Side-chain replacements in a minibinder against glutamate-5-semialdehyde dehydrogenase

The target sequence, from bacterial glutamate-5-semialdehyde dehydrogenase and possibly only one domain of it: MRLKKLAEQTSRDVAEVMAAPPTDAEAKKIVALIEHAIVKAVLETGRRHLDVAVACCSPDRDMAHKISEKLNQANAVLIANLSSLR

The starting minibinder, 94 residues long: SKLEEILEKLMKVSEEEADEVLEELEELFVKRVEEVAKKKGLSENIVGILKGNFGMVAYLFKMLVSSLDEEEIQAFVNGFRSLFNIVEEVENAN

Predicted starting complex, target first:
Amino acid sequence: MRLKKLAEQTSRDVAEVMAAPPTDAEAKKIVALIEHAIVKAVLETGRRHLDVAVACCSPDRDMAHKISEKLNQANAVLIANLSSLR
Amino acid sequence: SKLEEILEKLMKVSEEEADEVLEELEELFVKRVEEVAKKKGLSENIVGILKGNFGMVAYLFKMLVSSLDEEEIQAFVNGFRSLFNIVEEVENAN
Repeated sequence: MRLKKLAEQTSRDVAEVMAAPPTDAEAKKIVALIEHAIVKAVLETGRRHLDVAVACCSPDRDMAHKISEKLNQANAVLIANLSSLR
Repeated sequence: SKLEEILEKLMKVSEEEADEVLEELEELFVKRVEEVAKKKGLSENIVGILKGNFGMVAYLFKMLVSSLDEEEIQAFVNGFRSLFNIVEEVENAN
């Protein structure tokens, strides 16, 4: 399932529990917030997998740690540039 | 370069074409990671870390491609370029 589609489906579910329907502007912002949260969750899960993999790399632990830090930084830049809250 | 040619394709890709272009990019990335791993003696775990992160970013691009505006596509292109640069930094490390 596309992340945009999931965020749109979730936004409609949110709207159904609201006392009044969101405006078009509010609905757009809600979708963007959900997309951002999903992307962050996927990237954070990836970071946790990297942490586990680094812990298992006993002979080259320093290199694995350096690579993990660079990957986390690159992923954080990607998240920042995908923010649609602007 | 071959990398930049593939990245230019990624800027113009339709949803239908995304898998093919991402496969080209992945093949190039994997080849480069394996070359550097042989040269620097990287363990399979480190190779897996690099390949896994590439796979995650490619997955996100594939899932979002129909919804991305031009600036967001450029962000993914820059993200992929950064992953290749990390591999080059590993090769050049003392």

The site was a largely helical surface of the target, with hydrophobic residues such as Val42, Leu43, Leu50, Ile67, Leu71 and Leu78 alongside charged ones such as Arg2, Asp60 and Lys70. The starting binder met it mainly with helices 3 and 4. All structures were computed, and each verdict on binding was a prediction from a modelled interface, not a measurement. Each step made replacements in the parent sequence, meaning the best binder design so far, and was judged against it.

Step 1 changed Asn53 to Asp and Met63 to Gln, both in helix 3. Asn53 had touched target Leu71 and hydrogen-bonded to Asn75, while Met63 had rested against target Arg2. With these replacements, the binder was expected to bind far less tightly. No reliable complex emerged, so the cost of burying a charge beside a leucine was only a possible explanation.

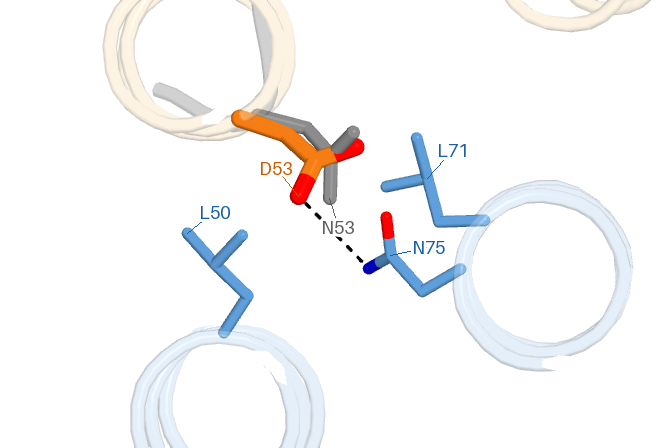
Asn53 to Asp, with the old side chain in gray, the new one in orange, and target Leu50, Leu71 and Asn75 in blue. In every panel, a dashed line is a polar contact in that particular model; the description keeps to bonds found in a majority of the models.

Step 2 paired Met63 to Gln with Ile86 to Phe in helix 4, where the isoleucine had packed against target Lys70 and Leu71. For this variant, predicted binding was far worse. The binder could not be placed with confidence. Gln63 was common to both steps, but neither isolated its effect.

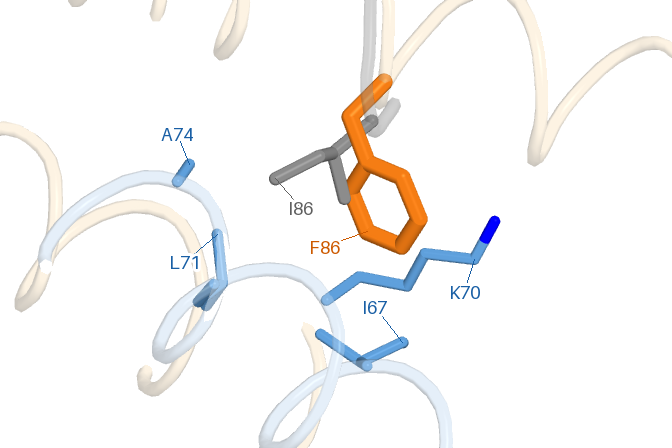
Ile86 to Phe, with target Ile67, Lys70, Leu71 and Ala74.

Step 3 changed Ile49 to Tyr and Met56 to Tyr in helix 3. Ile49 had contacted target Leu50 and Ala53, and Met56 target Val42 and Leu43. Relative to the parent sequence, the pair made a much poorer predicted binder. There was no dependable pose to inspect, though one or both rings may have been too bulky.

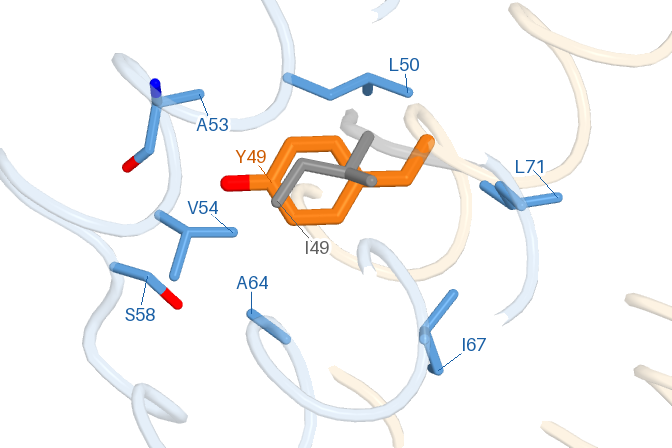
Ile49 to Tyr, with target residues including Leu50, Ala53, Val54 and Ala64.

Step 4 changed Ile49 to Met, beside target Leu50 and Ala53, and Met63 to Glu, beside target Arg2. Here the prediction was better binding, and both replacements entered the parent sequence. Met49 kept the old contacts and also reached target Ala64 and Ser68, probably because its unbranched chain could extend between helices. Glu63 lay against target Leu3 and hydrogen-bonded to the backbone of Arg2 and Leu3, plausibly because a carboxylate suits the free amide groups where a helix begins. Binder Met56 also gained contact with target Gly46. Neither replacement could be credited alone.

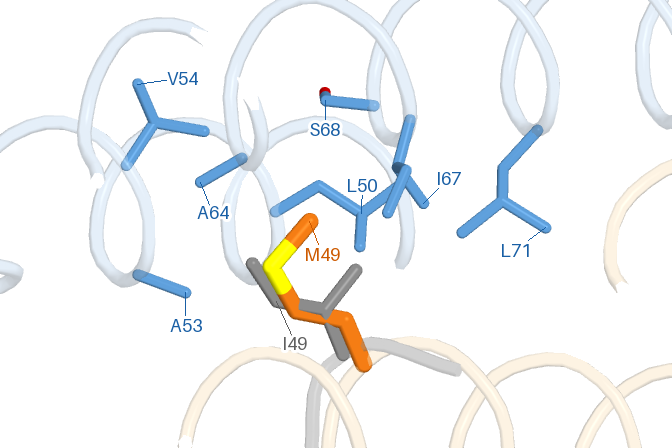
Ile49 to Met, with target residues including Leu50, Ala53, Ala64 and Ser68.

Step 5 changed Met56 to Gln, where the methionine had packed against target Val42, Leu43 and Gly46. The replacement was predicted to enhance affinity and was carried forward. Gln56 only grazed those residues, so local packing did not explain the gain. Elsewhere, binder Met49 reached target Ile67 and binder Glu72 hydrogen-bonded to target His36, suggesting that the interface had settled a little differently.

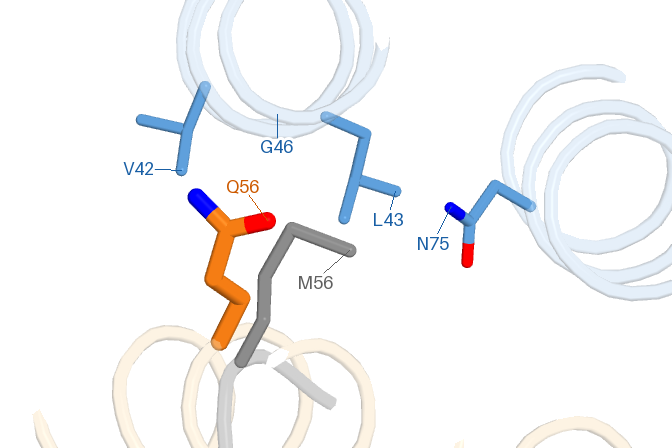
Met56 to Gln, with target Val42, Leu43, Gly46 and Asn75.

Step 6 changed Gly52 to Tyr and Asn53 to Ser in helix 3. Gly52 had made no steady contact, while Asn53 had engaged target Leu71 and Asn75. With this pair, the binder was expected to bind more tightly, and both joined the parent sequence. Tyr52 covered target Gly46, His49 and Leu50 and hydrogen-bonded to the histidine. Ser53 still touched target Leu71 but lacked the bond to Asn75, and binder Met49 lost target Ile67. The ring may have filled the space over the target's glycine, though the smaller serine could also have helped.

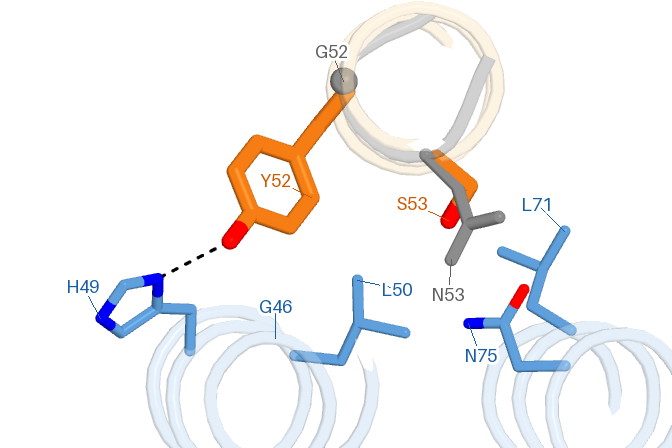
Gly52 to Tyr and Asn53 to Ser, with target Gly46, His49, Leu50, Leu71 and Asn75.

Step 7 changed Ile46 to Val in helix 3 and Glu72 to Trp in helix 4. Ile46 had touched target Met63, Ala64 and Ile67. Glu72 had bonded to target His36 and lain against Leu82 and Leu85, close to the like charge of Glu35. For this variant, the modelled interface bound worse. Val46 retained only target Ala64, while Trp72 touched target Glu35, His36, Leu82 and Leu85 without the hydrogen bond. Either loss could have mattered.

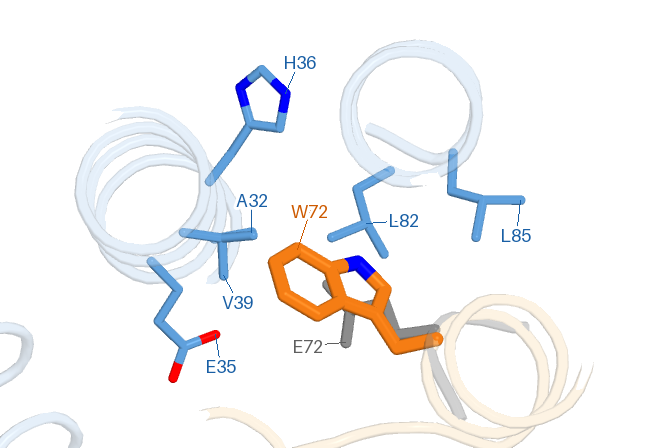
Glu72 to Trp, with target residues including Glu35, His36, Val39, Leu82 and Leu85.

Step 8 made Glu72 to Trp alone, again replacing the partner of target His36. Relative to the parent sequence, this gave a poorer predicted binder. Trp72 contacted target Glu35, His36 and Leu82, and binder Val57 gained target Leu78. Relieving the charge repulsion apparently did not repay the loss of the hydrogen bond.

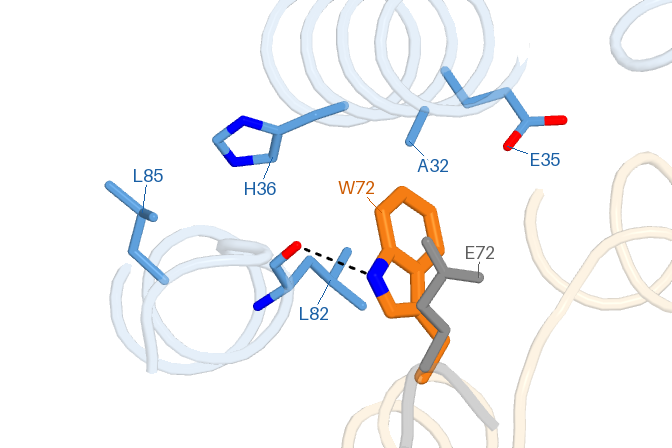
Glu72 to Trp, with target Ala32, Glu35, His36, Leu82 and Leu85.

Step 9 changed Lys62 to Arg, at a helix 3 position with no lasting target contact. Predicted binding came out about the same, and the lysine stayed. Arg62 merely brushed target Met1, so exchanging positive side chains at this edge probably altered little.

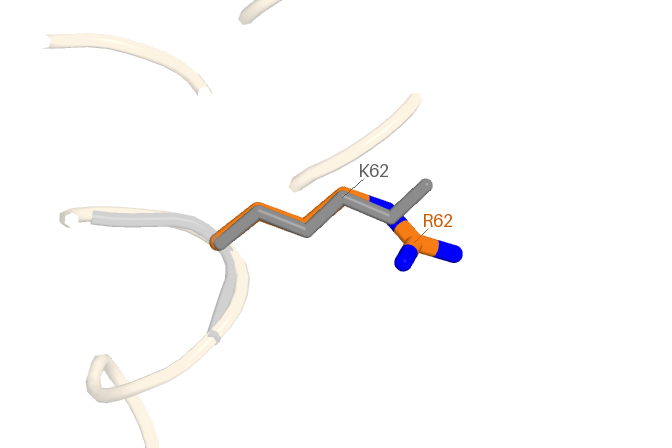
Lys62 to Arg, with no target residue near enough to draw.

Step 10 changed Glu63 to Phe, where the glutamate had touched target Leu3 and bonded to its backbone. The prediction classed this as strongly affinity-reducing. Phe63 leaned on target Arg2 instead, and binder Leu64 lost target Leu3. A phenyl ring cannot reproduce the carboxylate's hydrogen bond, which had probably secured the start of the target chain.

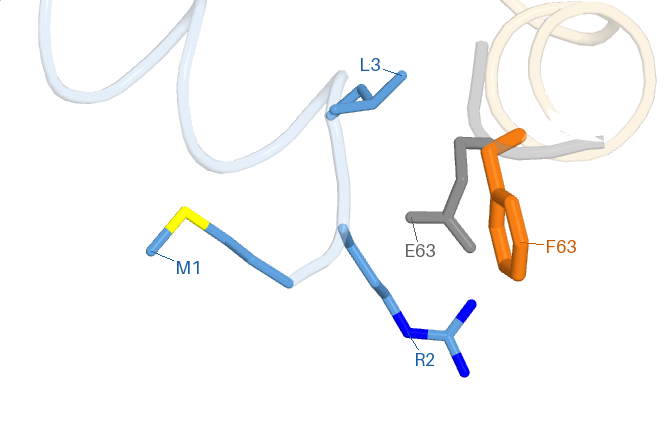
Glu63 to Phe, with target Met1, Arg2 and Leu3.

Step 11 changed Leu60 to Met in helix 3, where the leucine had sat against target Val39, Val42 and Leu43. With methionine, the binder was expected to bind far less tightly. Met60 kept the valines but traded target Leu43 for Leu3. Some contacts appeared elsewhere, yet binder Tyr59 and Leu64 lost target Leu3, and binder Ile46 lost target Ile67. The patch seemed to need leucine's branched shape as well as its hydrophobicity.

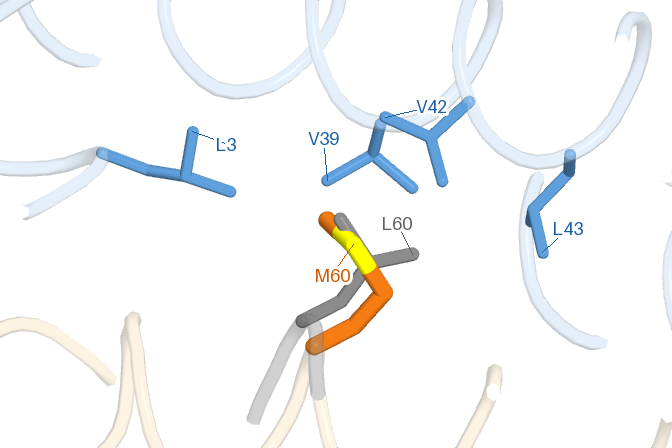
Leu60 to Met, with target Leu3, Val39, Val42 and Leu43.

Step 12 changed Ser66 to Asp in the loop between helices 3 and 4, where the serine had hydrogen-bonded to target Lys4. For this variant, the modelled interface bound about as well, and the serine stayed. Asp66 rested against the lysine without that bond, so charge attraction may have roughly offset the loss.

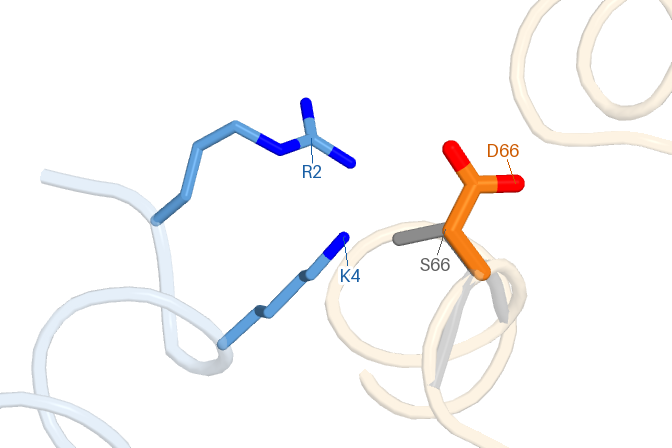
Ser66 to Asp, with target Arg2 and Lys4.

Step 13 changed Ile86 to Asp, replacing a side chain packed against target Lys70 and Leu71. Relative to the parent sequence, this made a far poorer predicted binder. No trustworthy pose was found. Despite the nearby positive charge, the position probably needed nonpolar contact with the leucine and the lysine's hydrocarbon stem.

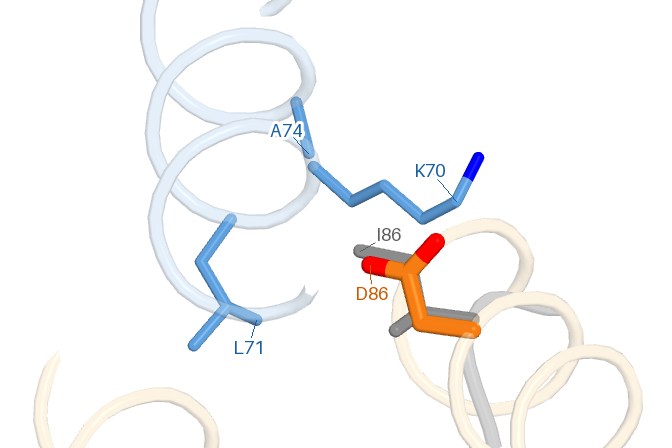
Ile86 to Asp, with target Lys70, Leu71 and Ala74.

Step 14 combined Ser66 to Asp with Glu72 to Trp, replacing the hydrogen-bond partners of target Lys4 and His36. Here the prediction was worse binding. Asp66 scarcely reached target Lys4, and Trp72 lay against target Glu35, His36, Leu82 and Leu85. Binder Val57 gained target Leu78, while binder Met49 lost target Val54. The single replacements pointed to the tryptophan as the likelier cause.

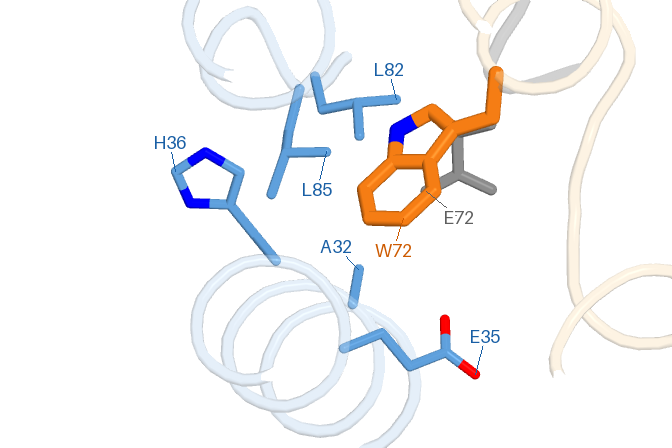
Glu72 to Trp, with target Ala32, Glu35, His36, Leu82 and Leu85.

Step 15 made two loop replacements, Gly41 to Pro and Ser67 to Asp. Gly41 had grazed target Asp60, while Ser67 had touched target Lys4 and hydrogen-bonded to Glu35. The pair was predicted to reduce affinity. Asp67 formed a salt bridge with target Lys4 but pressed against the like-charged Glu35. Pro41 made no steady contact, and binder Ala75 lost target Leu82. Repulsion may have outweighed the bridge, although a loop stiffened by proline could also have contributed.

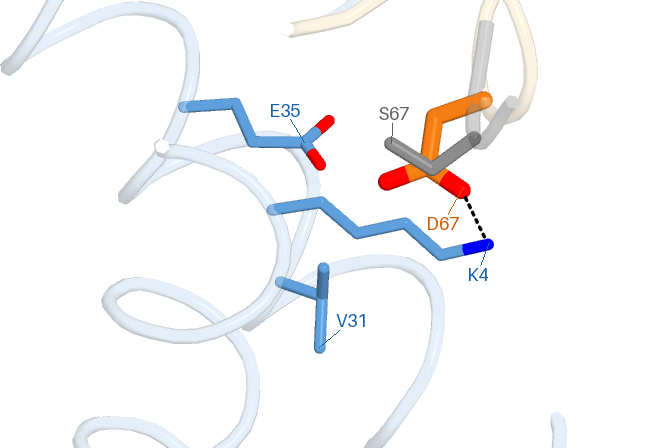
Ser67 to Asp, with target Lys4, Val31 and Glu35.

Step 16 changed Tyr52 to Met and Leu64 to Val in helix 3. Tyr52 had covered target Gly46, His49 and Leu50, and Leu64 had touched target Leu3 and Glu35. For this variant, computed binding was far worse. Met52 kept only target Leu50, and Val64 touched target Leu3 and Val39. Binder Ser43 gained hydrogen bonds to target Asp60, but binder Tyr59 and Ala75 lost contacts. Losing the ring and its bond to target His49 was a plausible cause, inseparable here from the shorter residue 64.

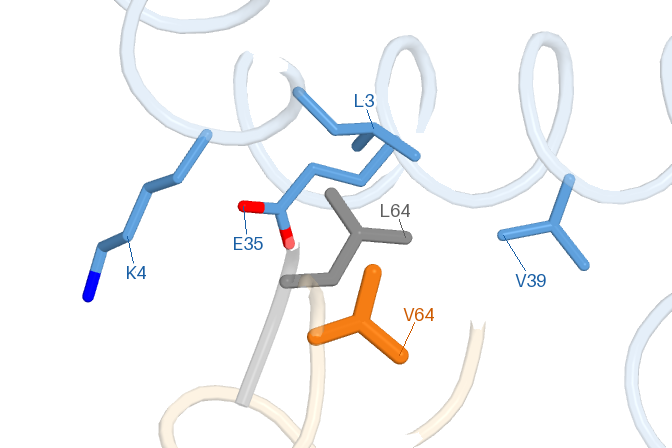
Leu64 to Val, with target Leu3, Lys4, Glu35 and Val39.

Step 17 changed Ser53 to Leu and Gln56 to Thr. Ser53 had touched target Leu71, and in this parent sequence Gln56 had hydrogen-bonded to the backbone of target Val42. The pair made a much poorer predicted binder. The binding mode was uncertain, but leucine may have crowded the interface, or threonine may have been too short for the bond.

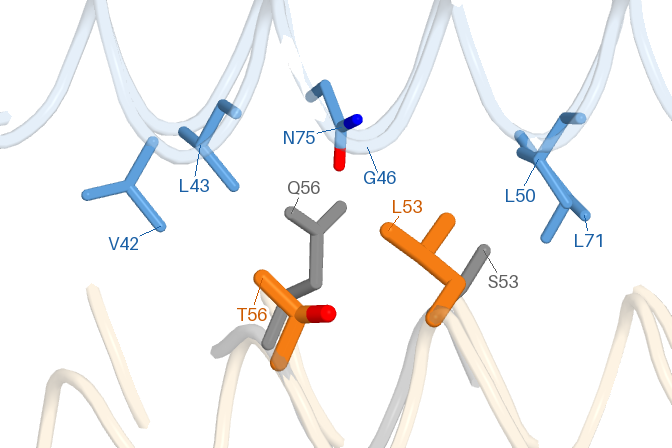
Ser53 to Leu and Gln56 to Thr, with target residues including Val42, Leu43, Leu71 and Asn75.

Step 18 changed Glu63 to Lys, reversing the charge that had bonded to the backbone of target Leu3. The prediction was a large reduction in affinity. Lys63 still touched that leucine but made no hydrogen bond, while binder Tyr59 lost target Leu3 and binder Ile46 lost target Ile67. As with phenylalanine, the missing acceptor was the likely reason.

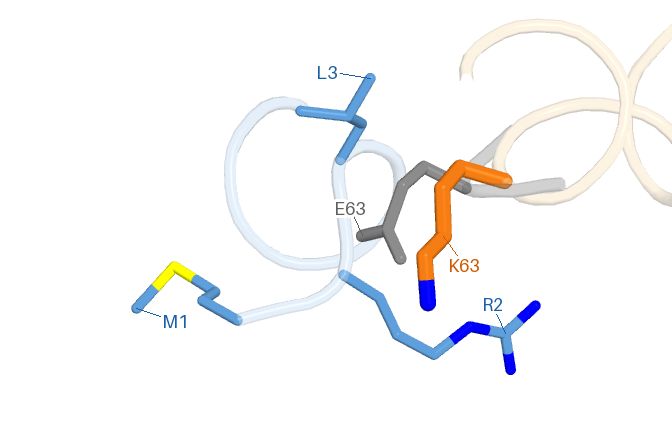
Glu63 to Lys, with target Met1, Arg2 and Leu3.

The best design overall came from step 6 and was predicted to bind far better than the start, with a confidently modelled interface. It carried Ile49 to Met, Gly52 to Tyr, Asn53 to Ser, Met56 to Gln and Met63 to Glu.

Its sequence was: SKLEEILEKLMKVSEEEADEVLEELEELFVKRVEEVAKKKGLSENIVGMLKYSFGQVAYLFKELVSSLDEEEIQAFVNGFRSLFNIVEEVENAN

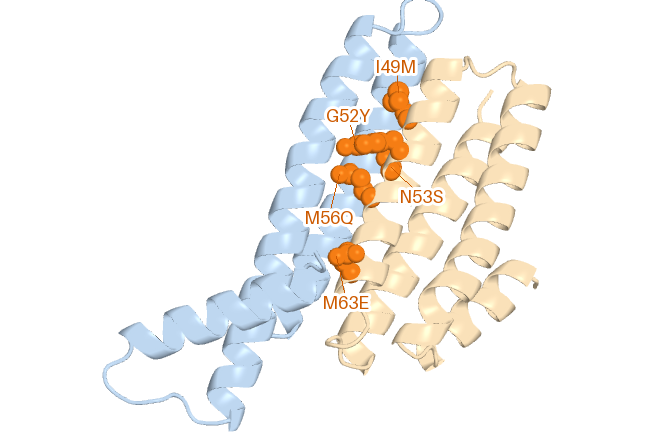
The final complex, with the target in pale blue, the binder in pale orange, and side chains that differ from the start as orange spheres.

Along binder helix 3, the predictions favored a polar glutamine at 56 by the backbone of target Val42, a branched leucine at 60 on the adjoining hydrophobic patch, and a glutamate at 63 to accept a backbone hydrogen bond from target Leu3. From paired replacements only, they also favored isoleucine at 46, a flexible methionine at 49, and a tyrosine at 52 beside a small serine at 53. In helix 4 they favored a glutamate at 72 bonding to target His36 and a hydrophobic isoleucine at 86. Binder positions 62 and 66 tolerated the replacements tried. The predictions argued against phenylalanine or lysine at 63, methionine at 60, tryptophan at 72 and aspartate at 86, and less certainly against tyrosine at 49 or 56 and aspartate at 53 or 67.